Interviewer: The target is a bacterial shikimate kinase, with this sequence: MRGAGRARRLAEACASMRPGFISAPDSTRNREPMLESDEQPSPPAATDATDTPPIVLVGLMGAGKSAVGRRLARVLGRPFRDADDAIVEAAGMSIPEIFERYGEPAFRELERRVVAALLEERGTVIALGGGAFIDPQTRALVRSRAISIWIEADLEILVERTARKPGSRPLLARGEPRDVLRRLMEARYPIYAEADFRVKTGNGPVDEVVAQILRILEERRSAR

The starting design is a 64-residue minibinder: MSKELSEKLVKLGQKIAKVIGLPSLSFKLEKEIRKLILAQKTLKEKFEFIDRVMEALDKIEKED

In silico complex, binder last:
Amino acid sequence: MRGAGRARRLAEACASMRPGFISAPDSTRNREPMLESDEQPSPPAATDATDTPPIVLVGLMGAGKSAVGRRLARVLGRPFRDADDAIVEAAGMSIPEIFERYGEPAFRELERRVVAALLEERGTVIALGGGAFIDPQTRALVRSRAISIWIEADLEILVERTARKPGSRPLLARGEPRDVLRRLMEARYPIYAEADFRVKTGNGPVDEVVAQILRILEERRSAR
Amino acid sequence: MSKELSEKLVKLGQKIAKVIGLPSLSFKLEKEIRKLILAQKTLKEKFEFIDRVMEALDKIEKED
Repeated sequence: MRGAGRARRLAEACASMRPGFISAPDSTRNREPMLESDEQPSPPAATDATDTPPIVLVGLMGAGKSAVGRRLARVLGRPFRDADDAIVEAAGMSIPEIFERYGEPAFRELERRVVAALLEERGTVIALGGGAFIDPQTRALVRSRAISIWIEADLEILVERTARKPGSRPLLARGEPRDVLRRLMEARYPIYAEADFRVKTGNGPVDEVVAQILRILEERRSAR
Repeated sequence: MSKELSEKLVKLGQKIAKVIGLPSLSFKLEKEIRKLILAQKTLKEKFEFIDRVMEALDKIEKED
């Protein structure tokens, strides 16, 4: 694979710049050490990757994308990815810190790159942050490579659920939460509607939303 | 901290992703390289390290 050779060459170049830089795979040692954390691949997914595009969940903060996505992935026996967690891992800092130090445009650029990379992982269930699907480049990739499902919630649900985790979303700090969420709904729901499917979440358990999604996936597979 | 440094780090990450193309490996390398850049003592040294990494990436891209 061309990228692995390039990564080795980059690591070698960086090592020559600074003794002690941690090298990419050392061919003279050729060890498979437990020190290297590469839990990204899912070995049993080869057959699934052939038949199953990624499933992408879109919607506002508070809609339950991660809770639904994690449960759905478990039921399907597939990996789960939270795009915000992947962004935090890539940046080495929290999303509020990224906004504060670098601003929203830099966050959105990193988000685009992280989501594009996640879409290359076959057979995954991916929960997107609320703004990722708004980006036209990301939306085009999702529509071409994945099954997208909008998890729709009423304003009251969003207000209640986002109040449980105060301070975790920089966009909510821009004003009163209800007003910010209403404006985001007005601006974003027409765009989320471009997703392939829509399910509505309410006060019921996560399993009800998961059941709706499973029914959609089964109906889609039967209608081939 | 610096706005200019932040912008350069974003551009570096984009270049790594473009040239390497493997998401998990690109992200691991970017994170490790970023640690080395931020560990440099002065802002000038941080910029110089970034420039050298960018030059290495350009060379790798051209050799294919």

How does it sit on the target?

Designer: It has three helices, but the predictions find no reliable placement for them on the target. Every structure and binding outcome here is a computational estimate, and none has been measured.

Interviewer: Do the binder swaps M to L at position 1, I to V at 33 and L to K at 57 improve binding?

Designer: No, predicted binding gets worse, so the start remains the working design. Helix 2 loses a methyl group and helix 3 trades a hydrophobic side chain for a charge, but with neither design reliably placed, contacts cannot explain the result.

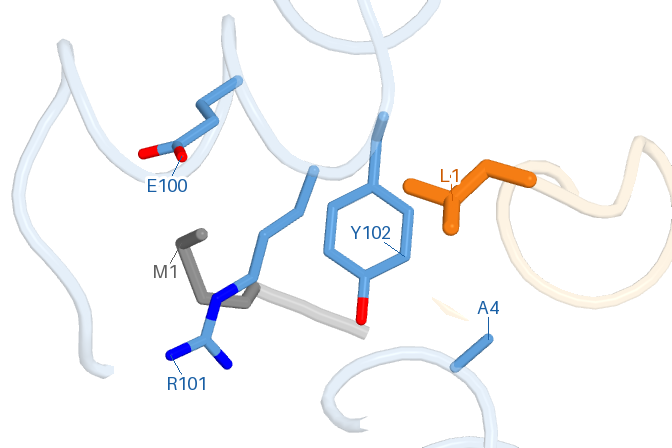
M to L at binder position 1 near target A4, E100, R101 and Y102, with the old side chain gray, the new one orange and target residues blue. Here and below, any dashes link polar atoms that lie close in one sampled model; some don't hold up in repeat predictions, and the text doesn't count them.

Interviewer: True or false: with G to A at position 13 and L to S at 29, the mutant binds less well than the working design.

Designer: True, by prediction, and both swaps are dropped. Helix 1 gains a methyl group and helix 2 loses hydrophobic bulk. Again there is no dependable interface to interpret.

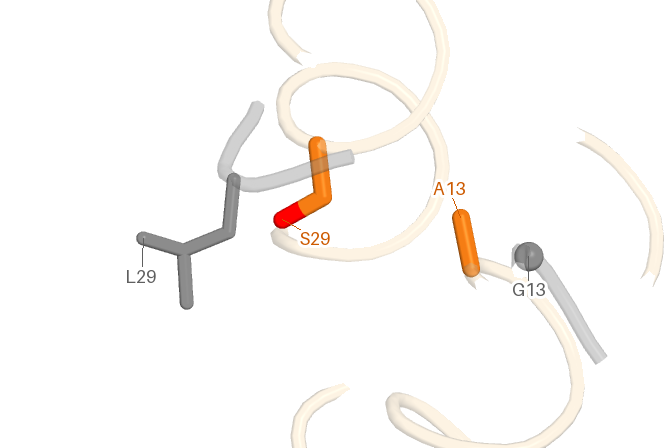
L to S at binder position 29 and G to A at 13.

Interviewer: Could S to W at position 6, V to F at 10 and S to H at 24 cost the binder some grip?

Designer: No, the modelled grip tightens, and a defined pose appears. On helix 1, W6 hydrogen-bonds to the backbone of target A91 and rests against M93 and Y102, while binder F10 meets target A106, E109 and L110. On helix 2, H24 lies against target E120 and E121, its backbone hydrogen-bonding to E120. The two large rings on helix 1 plausibly cover a mostly nonpolar patch better than serine and valine, though no swap is isolated. All three enter the working design.

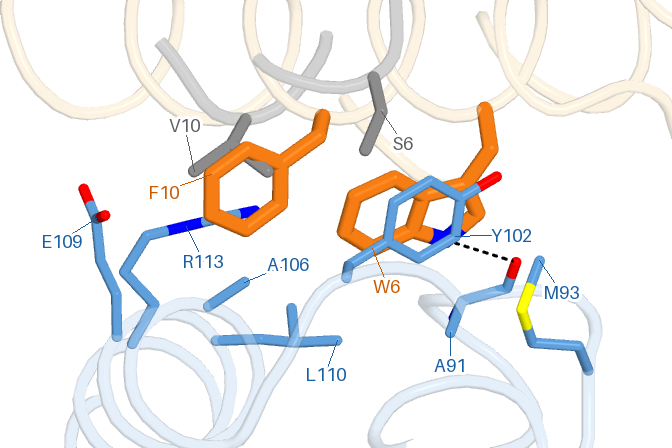
V to F at binder position 10 and S to W at 6, with target A91, M93, Y102, A106 and L110.

Interviewer: Is the mutant with R to P at position 34, R to I at 52 and K to W at 59 a weaker or stronger partner?

Designer: Far weaker, the predictions suggest, and its placement becomes uncertain. Binder R34 and R52 hydrogen-bond to the target backbone at A90 and M17 respectively, which neither new side chain can do. Proline may also disrupt helix 2. Binder K59 only grazes target R9.

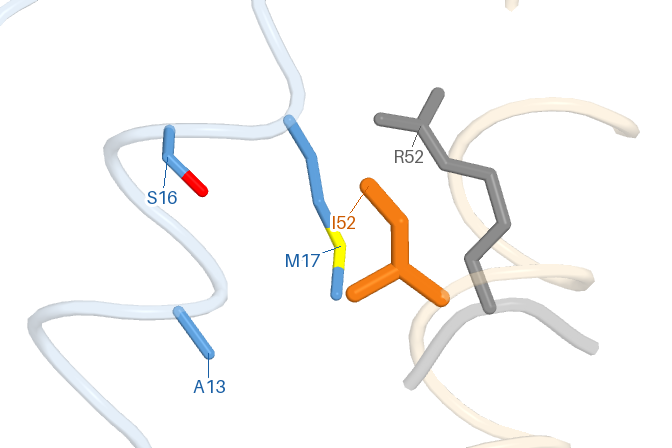
R to I at binder position 52, with target A13, S16 and M17.

Interviewer: Explain briefly how W to N at position 6, P to Y at 23 and E to M at 30 change binding.

Designer: They erode predicted binding and leave no clear pose. Asparagine lacks the broad ring that covers target M93 and Y102. Tyrosine may crowd the spot where proline meets target A116, A117 and E120, and methionine cannot keep the salt bridge to target R113. Any of these could contribute.

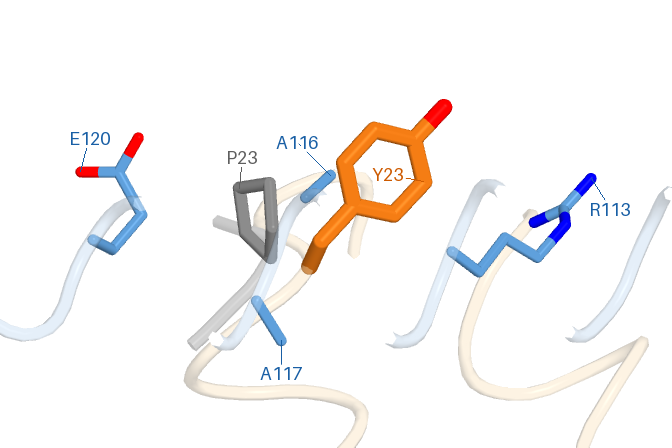
P to Y at binder position 23, with target R113, A116, A117 and E120.

Interviewer: Do L to W at position 22, P to N at 23 and D to Y at 64 improve binding?

Designer: No, computed binding worsens, with no trustworthy placement. The binder's loop residue L22 sits against target M1 and G3, where tryptophan may be too large. Asparagine puts a polar group where proline meets target alanines, and tyrosine removes the charge that pairs binder D64 with target R6 and R9.

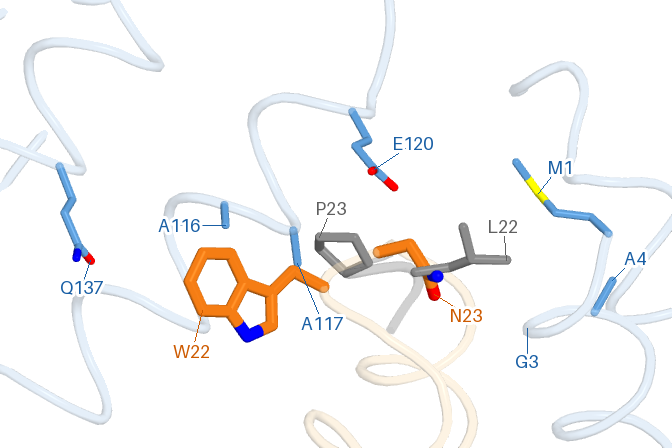
L to W at binder position 22 and P to N at 23, with target M1, G3, A116, A117 and E120.

Interviewer: True or false: with E to D at position 30 and L to M at 36, the binder no longer binds as well.

Designer: False; it is predicted to bind about as well, and neither swap is kept. The shorter aspartate still forms the salt bridge to target R113. Methionine keeps leucine's contact with target R18 and adds C14, without a clear benefit for the pair.

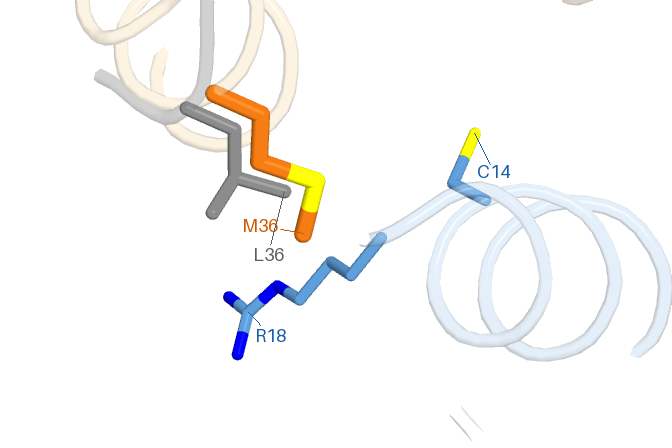
L to M at binder position 36, with target C14 and R18.

Interviewer: Could M to R at position 1 and I to T at 16 loosen the grip?

Designer: No, the predicted grip tightens, and both join the working design. The contacts don't readily explain why. Binder M1 has a backbone hydrogen bond to target R101, whereas R1 finds no lasting partner, and position 16 only brushes target L10 either way. Elsewhere, binder W6 gives up its hydrogen bond and its contact with target M93 to lie on A91 and G92. Binder F10 gains target A91, and binder K3 leaves target Y102.

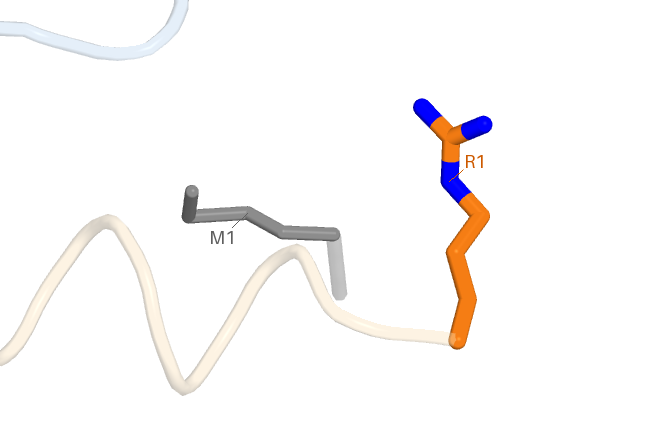
M to R at binder position 1.

Interviewer: Is the mutant with F to I at position 10 and L to D at 22 a weaker or stronger partner?

Designer: Much weaker, as modelled, with no settled pose. Binder F10 nestles among target A91, I98, Y102 and A106, a space the shorter, branched isoleucine may fill poorly. Aspartate also brings a charge to where leucine touches target G3.

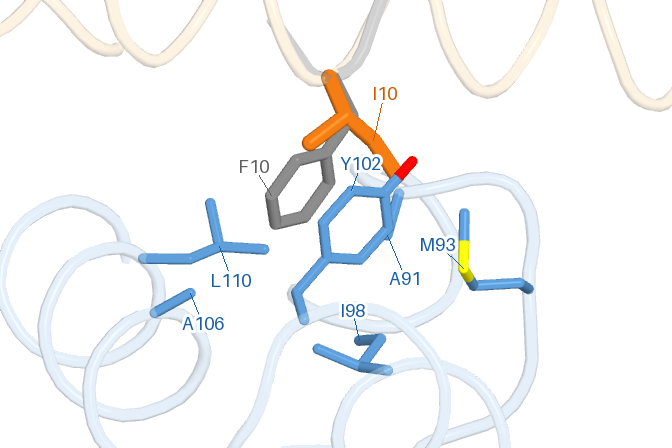
F to I at binder position 10, with target A91, I98, Y102 and A106.

Interviewer: How do W to Y at position 6, I to A at 60 and E to D at 63 change binding?

Designer: They sharply erode predicted binding, and the pose becomes unreliable. On helix 3, I60 lies against target R6, R9 and L10, and alanine offers far less nonpolar surface. Shortening binder E63 may strain its salt bridge to target R9, while tyrosine may cover target A91 and G92 less well than tryptophan.

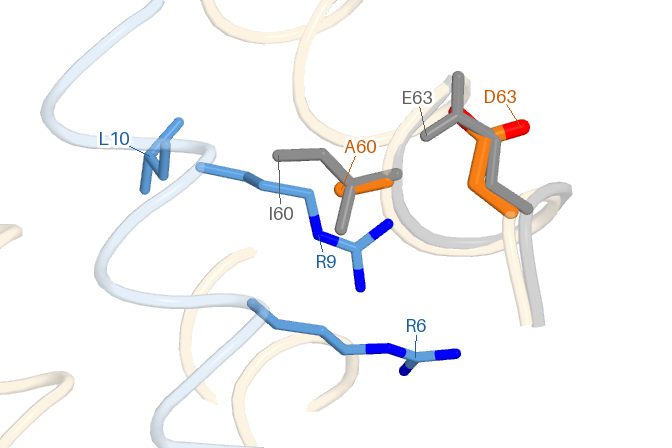
I to A at binder position 60 and E to D at 63, with target R6, R9 and L10.

Interviewer: Do H to S at position 24 and L to M at 36 improve binding?

Designer: Yes, in the predictions, and both are carried forward. Histidine leans on target A116 and E120; the restored serine keeps the first contact and hydrogen-bonds to E120. Binder K28 gains a salt bridge to that same glutamate, perhaps because serine leaves room. Binder M36 again adds target C14 to R18. Its earlier appearance in a neutral pair hints that serine matters more, but the backgrounds differ.

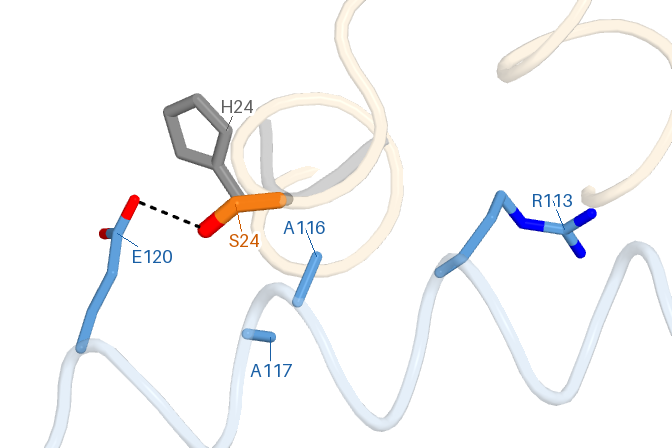
H to S at binder position 24, with target R113, A116, A117 and E120.

Interviewer: True or false: with W to N at position 6 and P to D at 23, binding falls below that of the working design.

Designer: True, it is predicted to bind far less well. Binder W6 rests on target A91 and G92, and binder P23 on target R113, but neither replacement holds a steady contact. The binder shifts, its F10 losing target A91 and its L29 meeting target L10 and A11. These sites may need nonpolar surface, since even aspartate forms no lasting pair with the arginine.

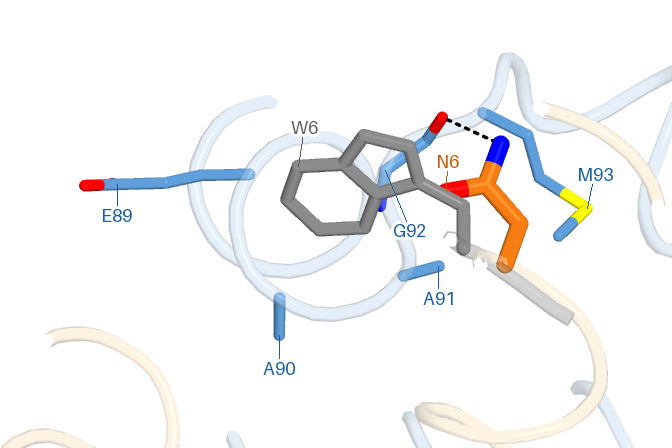
W to N at binder position 6, with target A90, A91, G92 and M93.

Interviewer: Could E to D at position 7, E to Y at 32 and I to P at 33 cost some grip?

Designer: Yes, the computed grip loosens greatly, leaving no convincing placement. Binder I33 sits against target L10, C14 and M34, and proline could spoil both that packing and helix 2. Binder E32 also contacts target M34, while binder E7 only skims target R101 and Y102. Proline is a likely cause, though it isn't isolated.

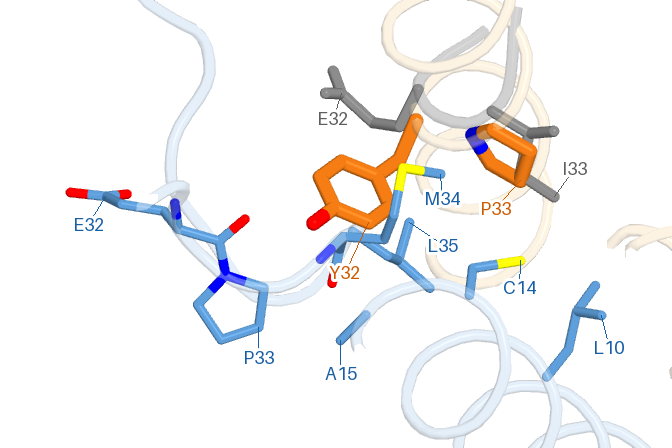
E to Y at binder position 32 and I to P at 33, with target L10, C14 and M34.

Interviewer: Do F to Y at position 10 and S to W at 24 make a weaker or stronger partner?

Designer: A far weaker one is predicted, without a dependable pose. Tyrosine adds a hydroxyl that may be costly to bury among target A91, I98, Y102 and A106. Tryptophan removes the hydroxyl of serine, which hydrogen-bonds to target E120, and may crowd target A116.

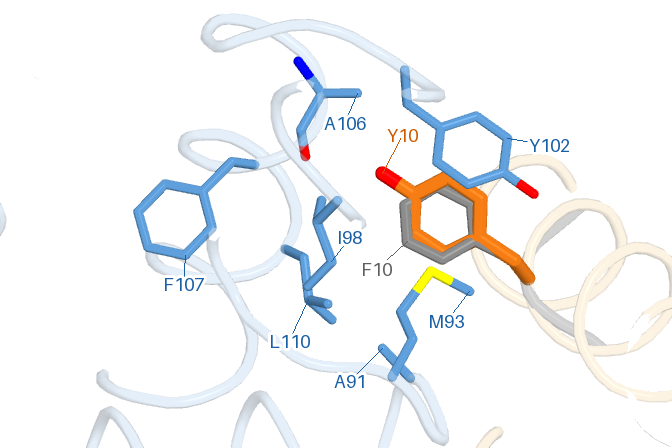
F to Y at binder position 10, with target A91, I98, Y102 and A106.

Interviewer: Explain briefly how F to I at position 10 and M to K at 36 change binding.

Designer: They greatly reduce expected binding, and the placement is uncertain. Isoleucine again takes the ring out of the site around target I98 and Y102. Lysine puts a positive charge where methionine meets target C14 and R18, so the arginine may repel it.

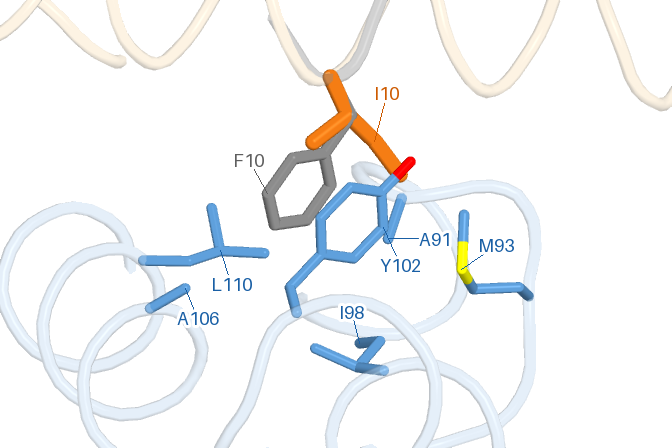
F to I at binder position 10, with target A91, M93, I98, Y102, A106 and L110.

Interviewer: Which design comes out best?

Designer: The one carrying R1, W6, F10, T16 and M36, with position 24 back at serine. It has a confidently modelled interface and is predicted to bind far better than the start: RSKELWEKLFKLGQKTAKVIGLPSLSFKLEKEIRKMILAQKTLKEKFEFIDRVMEALDKIEKED

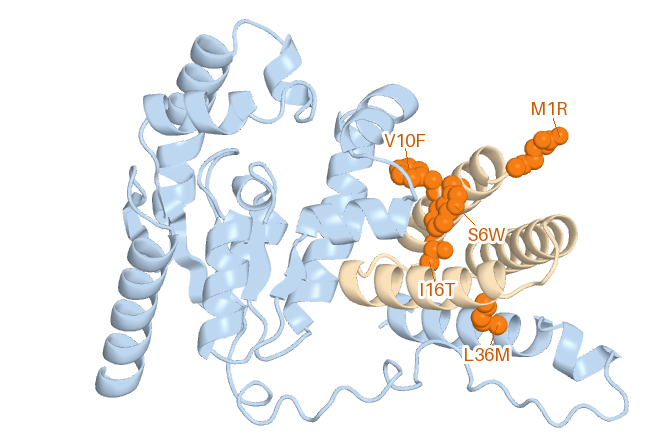
The final complex, with the target pale blue, the binder pale orange and side chains that differ from the start as orange spheres.

Interviewer: What does this target want from a binder?

Designer: The predictions favor aromatic rings on binder helix 1: tryptophan at 6 over target A91 and G92, and phenylalanine at 10 against target A91, I98, Y102 and A106. They favor leucine at 22, compact proline at 23 and a small hydrogen-bonding residue at 24. Hydrophobic side chains at binder positions 33, 36 and 60 cover the target surface around L10 and C14.

Around that packing, the favored design matches charges: binder K28 with target E120, an acid at binder 30 with target R113, and binder E63 and D64 with the target's R6 and R9 patch. Binder R52 adds a hydrogen bond to the target backbone at M17.

The predictions argue against replacing either ring, putting proline at 33 or 34, adding bulk at 22 through 24, shrinking 60, or placing charges at 22, 23 or 36. Because every mutant combines swaps, each single-position preference remains an inference.